# Substitutions in a minibinder against SoxS

The target is the regulatory protein SoxS from Rhodobacterales.

Target sequence: MARIAERLLGGCALALGFAAVGPAPAAAAELSMLMVEQPGCHYCARFDDEIAPKWPKTDEGRAAPLQRMRLGAEPPAGVTLDAPPPLTPTFVVLVDGTEHGRLVGYPGEDFFWPMIAQLIERAGTDLTTDQTEATP

Starting binder: QEAELSDRERRFYRRMLRAFDRMADRNVRRRLGPAALADPEVRALIRRFRRALEDSFTLGRSLNAQAFEVAFERAIQALA

The predicted pose of the binder on its target:
């Protein structure tokens, strides 16, 4: 019946006018932290001992769940890196699989937290309002 | 020439200095014992490294945090 199509003209076309309205919010943008590792890597073992058990319990770890790959392997599906990792460990902050920053090497547990947190914050800012940052 | 620091950069540097203070405290306790935290020679060494870290931020230089930690550990070990 043309009635439905035509009556829905005003409602339907316009109600749909904002399918983009509900944004895949920044909350739906998936952050992760990719650790590039290899067997026998001393600093990888230190990270696994000092950080990894705590990671899922922290704000950083909940925002950017840990993923892993072997040095020289292909990245996980959907991951795009800016360049091959130069050594292990290398930590890459990913936004929907795309690299938005990296930390090359493990600087010890005390320096790791502020350095990785800054990368995550910058990636989050890039997702929301980086070009028109609302606050300084 | 120093560049003006943003609020985000100042916050990050402050967090890094606090991280250094924790790292220094942990290393001194582990390698020399807790009493060494009062030792003037140890305190002077900590101040030297802290100033070097502050200077790197002021000059806008890249920090190799791993190398910095290793250098501090070696310096503390030399006092043992």

All complexes here are computed models, and the binding outcomes drawn from them are predictions, not measurements.

## Design 1: E4->G + L59->A + N64->D

Binder E4 and N64 lie in loops and L59 in helix 3, none in steady contact with SoxS. The predicted effect is positive, and this design becomes the parent sequence. The new residues also stay off the target, but binder R8 gains a salt bridge with target E121, so the benefit may be indirect.

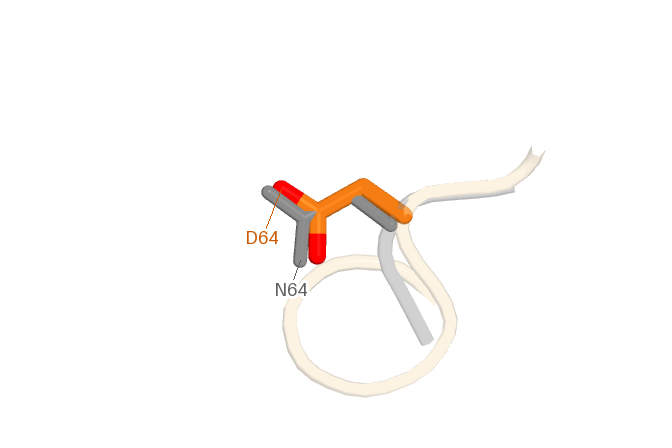
N64->D is shown with the old side chain gray and the new orange; target residues, blue in close-ups, are too distant to appear. Dashes in these pictures mark polar contacts in a single prediction; the description keeps to bonds found in a majority of the models.

## Design 2: R11->F + M16->N + M23->L

In binder helix 1, R11 pairs with target E121, M16 rests on target F111, P114 and M115, and M23 meets target D110 and F111. The design scores far below the parent sequence and is dropped. No reliable pose emerges; a polar asparagine on a hydrophobic patch and the missing salt bridge are both plausible costs.

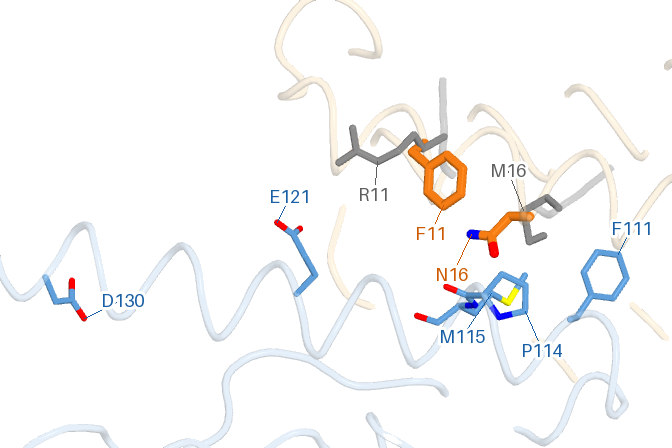
M16->N and R11->F appear with target F111, P114, M115 and E121.

## Design 3: S56->I + E69->L

Binder S56, in helix 3, has no steady target partner, while E69, in helix 4, forms a salt bridge with target R46. This pair scores above the parent sequence and is kept. L69 now lies against target P107, binder E73 takes over the bridge, and I56 makes no lasting contact. The binder probably profits from adding nonpolar packing while keeping the charge pairing, although its A65 loses touch with target F111.

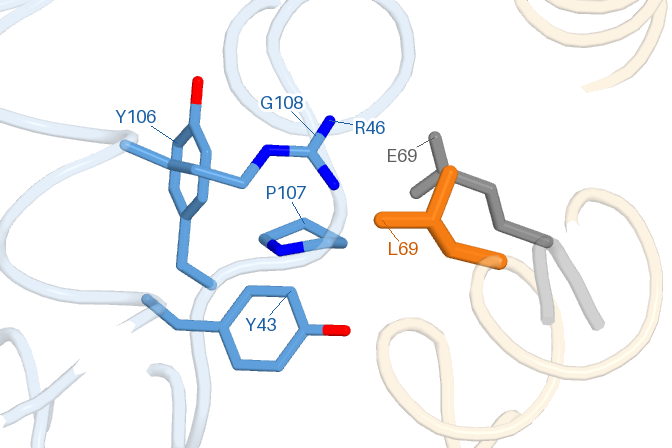
E69->L is drawn with target Y43, R46 and P107.

## Design 4: R26->E + L53->F

Binder R26, in helix 1, forms salt bridges with target E109 and D110; L53, in helix 3, touches target F111. The predicted effect is strongly negative, so the parent sequence stays. The model cannot place the binder with confidence. Glutamate may be repelled by the acidic target loop, and the larger phenylalanine may crowd target F111.

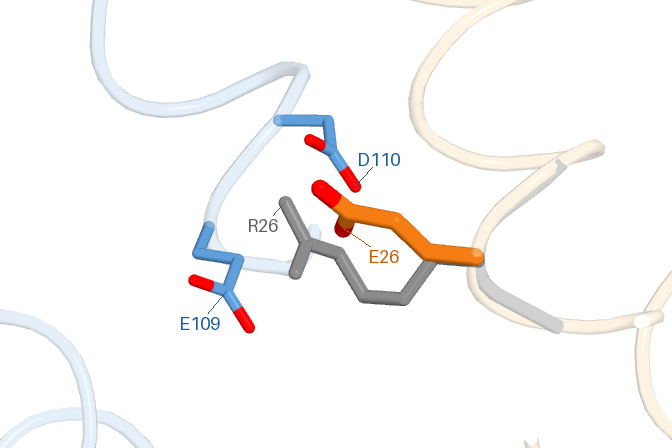
R26->E is overlaid on the parent pose beside target E109 and D110.

## Design 5: A19->I + M23->Q

Binder A19 and M23, both in helix 1, sit against target D110 and F111. Scoring far below the parent sequence, the variant is discarded. Its pose is uncertain, but branched isoleucine may not fit the alanine's space, and glutamine offers the aromatic ring a more polar neighbor.

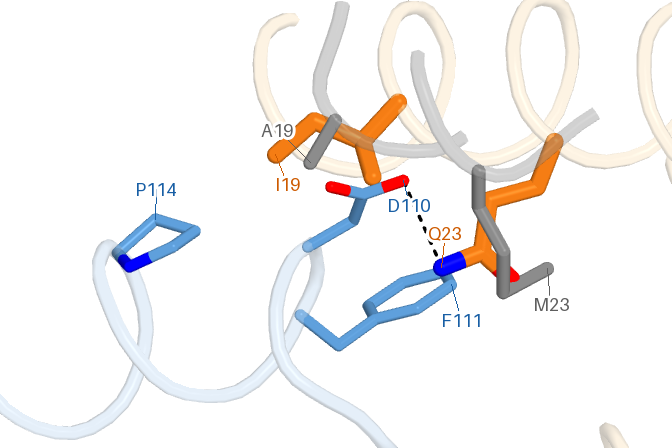
A19->I and M23->Q appear with target D110, F111 and P114.

## Design 6: R11->K + F12->V + R26->H

Along binder helix 1, R11 pairs with target E121, F12 contacts target M115 and Q118, and R26 bridges target E109 and D110. The predicted effect is large and negative, and nothing is kept. The binder shifts: K11 and H26 have no steady partners, V12 meets target P114 and A117, and binder M16 leaves target F111. Losing the salt bridges and the aromatic ring together probably lets the helix slide.

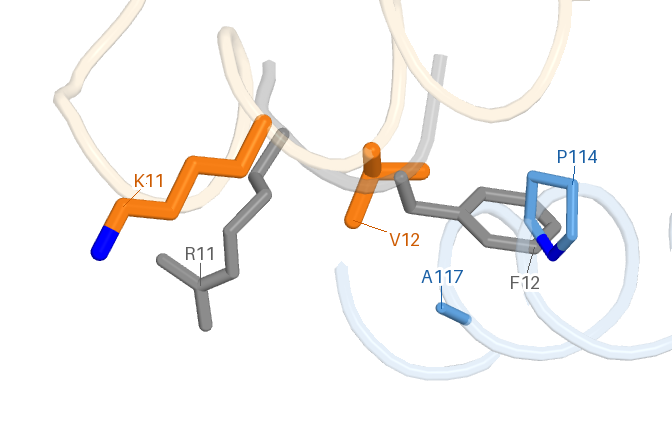
F12->V and R11->K appear with target P114 and A117, the old binder overlaid on the new pose.

## Design 7: R11->Q + F20->I + R22->S

In the same helix, binder R11 bridges target E121, F20 leans on target F111, and R22 grazes target D110. The design scores far below the parent sequence, which is retained. The binder adopts a different pose in which none of the new residues steadily touches SoxS, suggesting that the lost charges, the lost ring or both help set its orientation.

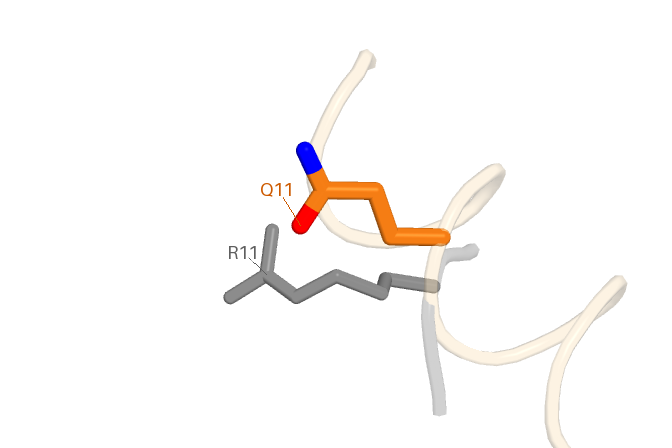
R11->Q is shown with the old binder overlaid on the new pose and no target residue in range.

## Design 8: F12->W + A19->D + Q66->A

Binder F12 contacts target M115 and Q118, and A19 target D110 and F111. In helix 4, binder Q66 lies against target Y43 and Y106, hydrogen bonding to the latter's backbone. A strongly negative predicted effect leaves the parent sequence in place. Without a dependable pose, the possible causes remain unseparated: tryptophan's bulk, an acid beside target D110, and the deleted hydrogen bond.

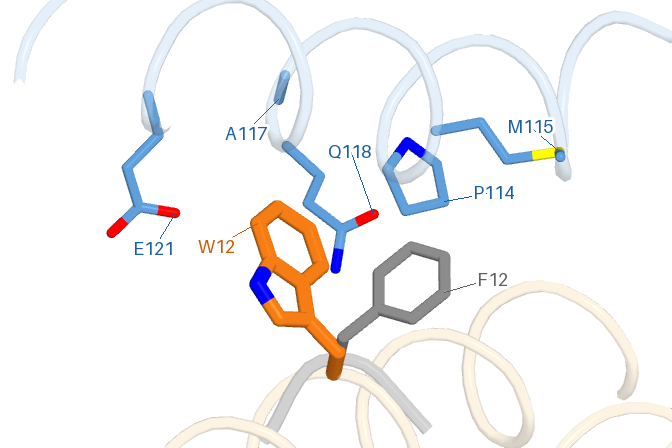
F12->W is overlaid on the parent pose near target P114, M115 and Q118.

## Design 9: R8->E + R43->K + A65->G

Binder R8 in helix 1 brushes target T125, R43 in helix 3 has no steady contact, and A65 in helix 4 rests on target P107 and M115. The combination scores above the parent sequence and replaces it. E8 forms a salt bridge with target R122, despite the like charge of target E121 nearby. G65 only grazes the surface, while binder L63 gains packing with target F111 and M115, and binder Q66 with target G105. Both the new bridge and a closer fit around glycine may contribute.

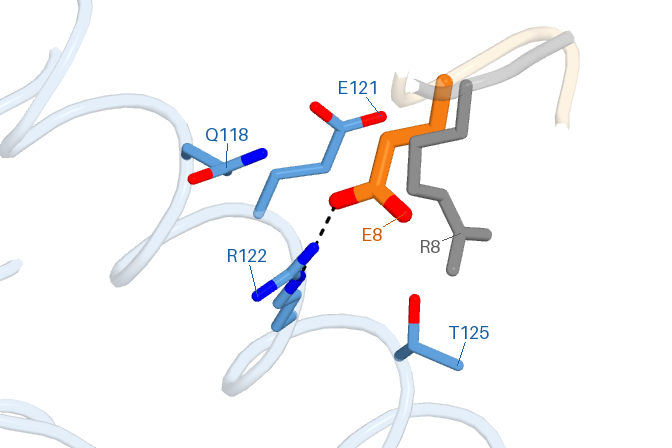
R8->E is drawn with target E121, R122 and T125.

## Design 10: E8->W + G65->I

Binder E8 pairs with target R122, and G65 lightly touches target P107 and F111. The predicted effect is strongly negative, and both substitutions are dropped. W8 lies on target Q118 and E121, and I65 on target P107, F111 and M115. However, the salt bridge is gone, binder L63 loses its packing, and binder Q66 leaves target Y43. The added bulk seems to displace more useful interactions than it creates.

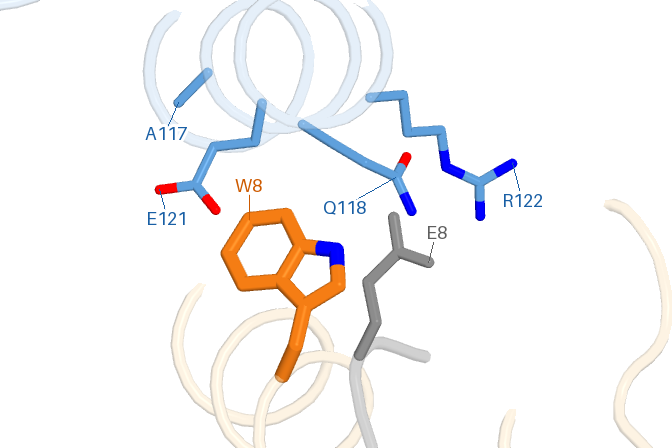
E8->W appears with target Q118, E121 and R122.

## Design 11: F12->Y + R22->E

Binder F12 now covers target P114, M115 and Q118, while R22 forms a salt bridge with target D110. This variant scores far below the parent sequence and is set aside. It yields no trustworthy pose. Charge reversal beside target D110 is a likely penalty, and burying tyrosine's hydroxyl could be another.

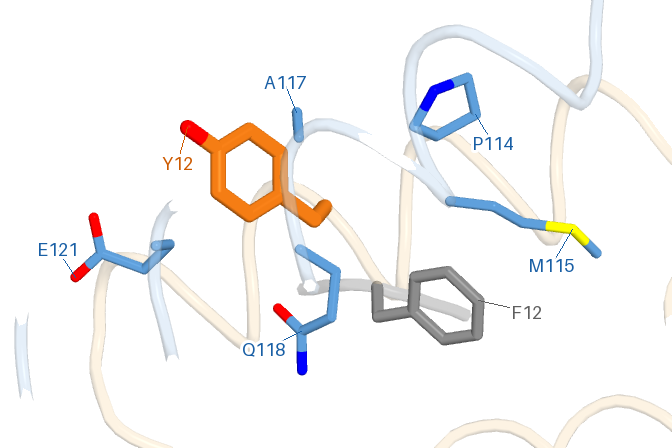
F12->Y is drawn with target P114, M115 and Q118.

## Design 12: F20->V + R22->Y + L69->Y

Binder F20 touches target F111, R22 pairs with target D110, and L69 rests on target P107 and G108. The predicted effect is sharply negative, so the parent sequence stands. The binder's placement is unresolved. Valine may leave a gap beside target F111, and tyrosine cannot replace arginine's charge.

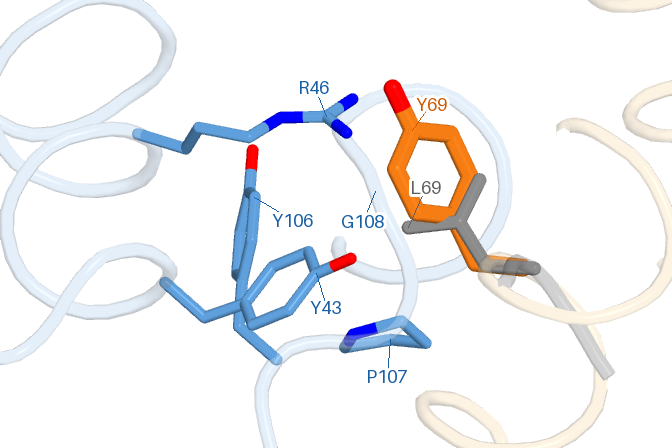
L69->Y is overlaid on the parent pose near target R46, P107 and G108.

## Design 13: F12->Q + A19->E

Binder F12 lies over target P114, M115 and Q118, and A19 against target D110 and F111. The pair scores far below the parent sequence and is not kept. No convincing complex results, plausibly because both substitutions put polar groups into nonpolar packing, with glutamate also facing acidic target D110.

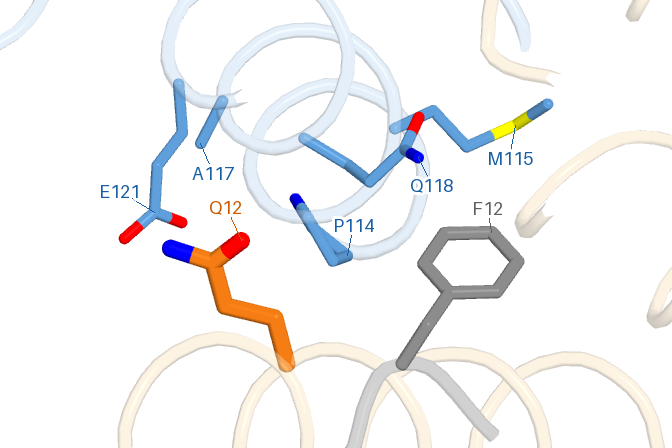
F12->Q appears with target P114, M115 and Q118.

## Design 14: M16->L + F68->Q

Binder M16 contacts target F111, P114 and M115, and F68 reaches target F111 from helix 4. The predicted effect is negative, leaving the parent sequence unchanged. L16 keeps methionine's partners, but Q68 has none; binder R11 also loses target E121, and binder F12 loses target P114. The missing aromatic contact is the more evident explanation, though leucine's shape may matter too.

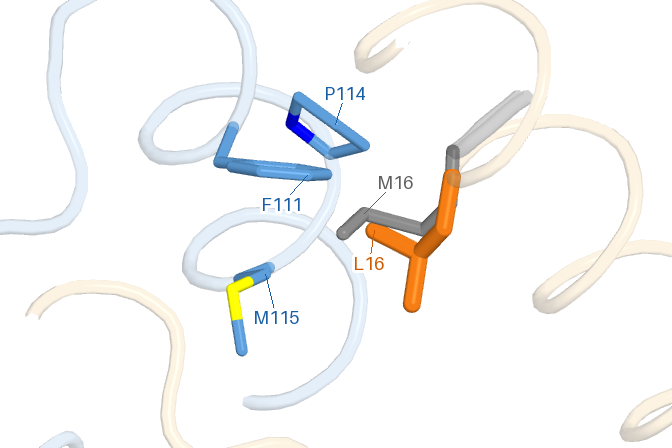
M16->L is drawn with target F111, P114 and M115.

## Design 15: D7->P + G65->A + L69->Y

Binder D7, in helix 1, has no steady contact; G65 skims target P107 and F111, and L69 meets target P107 and G108. The design scores below the parent sequence and is dropped. Y69 keeps leucine's partners and hydrogen bonds to target R46, A65 touches target P107 and M115, and P7 stays off the target. Yet binder L63 leaves target F111, and binder R22 loses its bridge to target D110. These losses, or proline's strain on the helix, may outweigh the gains.

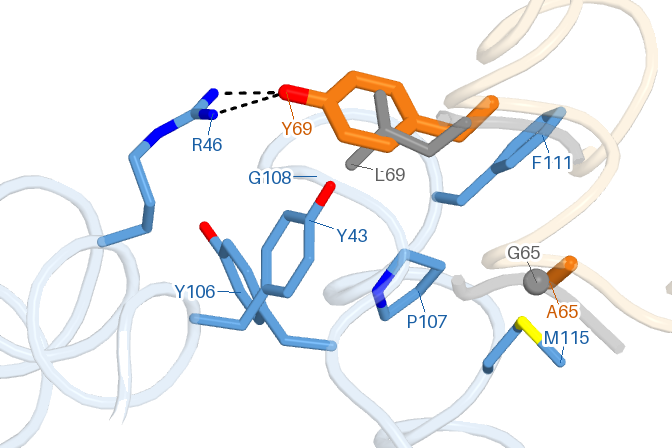
L69->Y and G65->A appear with target R46, P107, G108 and M115.

## Design 16: G4->D + R30->E + Q77->E

Binder G4 in a loop, R30 in helix 1 and Q77 in helix 4 all lack steady target contacts. The predicted effect is about neutral, and the parent sequence is retained. The new acids also stay off the interface, which probably explains the indifference, although binder R22 loses its bridge to target D110.

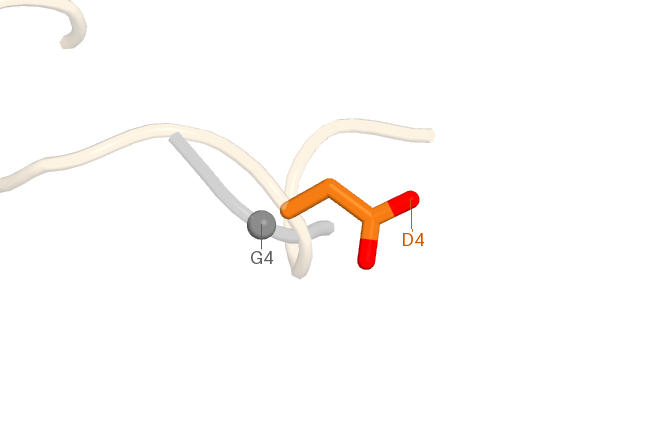
G4->D is shown with no target residue near enough to draw.

## The resulting binder

Design 9 is the best overall, scoring far above the start with a confidently predicted interface. It carries E4->G + R8->E + R43->K + S56->I + L59->A + N64->D + A65->G + E69->L.

Final binder: QEAGLSDEERRFYRRMLRAFDRMADRNVRRRLGPAALADPEVKALIRRFRRALEDIFTAGRSLDGQAFLVAFERAIQALA

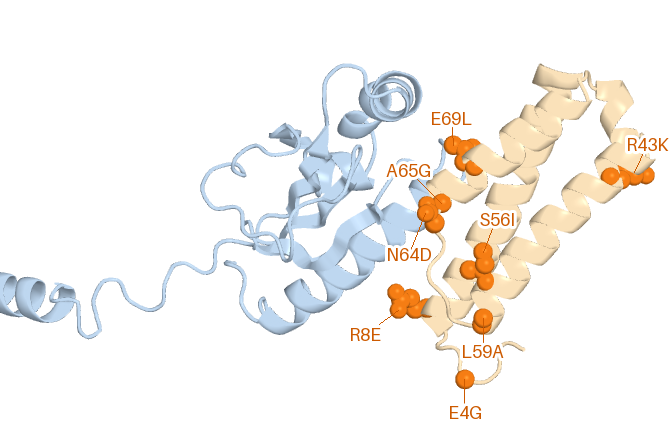
The final complex shows SoxS in pale blue and the binder in pale orange, with substituted side chains as orange spheres.

## What SoxS wants from a binder

Because substitutions come in groups, preferences at single positions are inferences. The predictions favor a hydrophobic cradle for target F111, P114 and M115: phenylalanines at binder positions 12, 20 and 68, supported by M16, M23, L53, L63 and a small A19. Along target G105 to G108, they favor glycine at binder position 65, a hydrogen-bonding Q66 and a nonpolar L69.

Around this core they favor complementary charges: binder R22 and R26 at the acidic target E109 and D110, binder R11 at target E121, and binder E8 and E73 at target R122 and R46, respectively. They disfavor acids at binder positions 19, 22 and 26, polar or smaller replacements for the phenylalanines, and bulk at position 65, where new contacts may come at the expense of neighboring ones.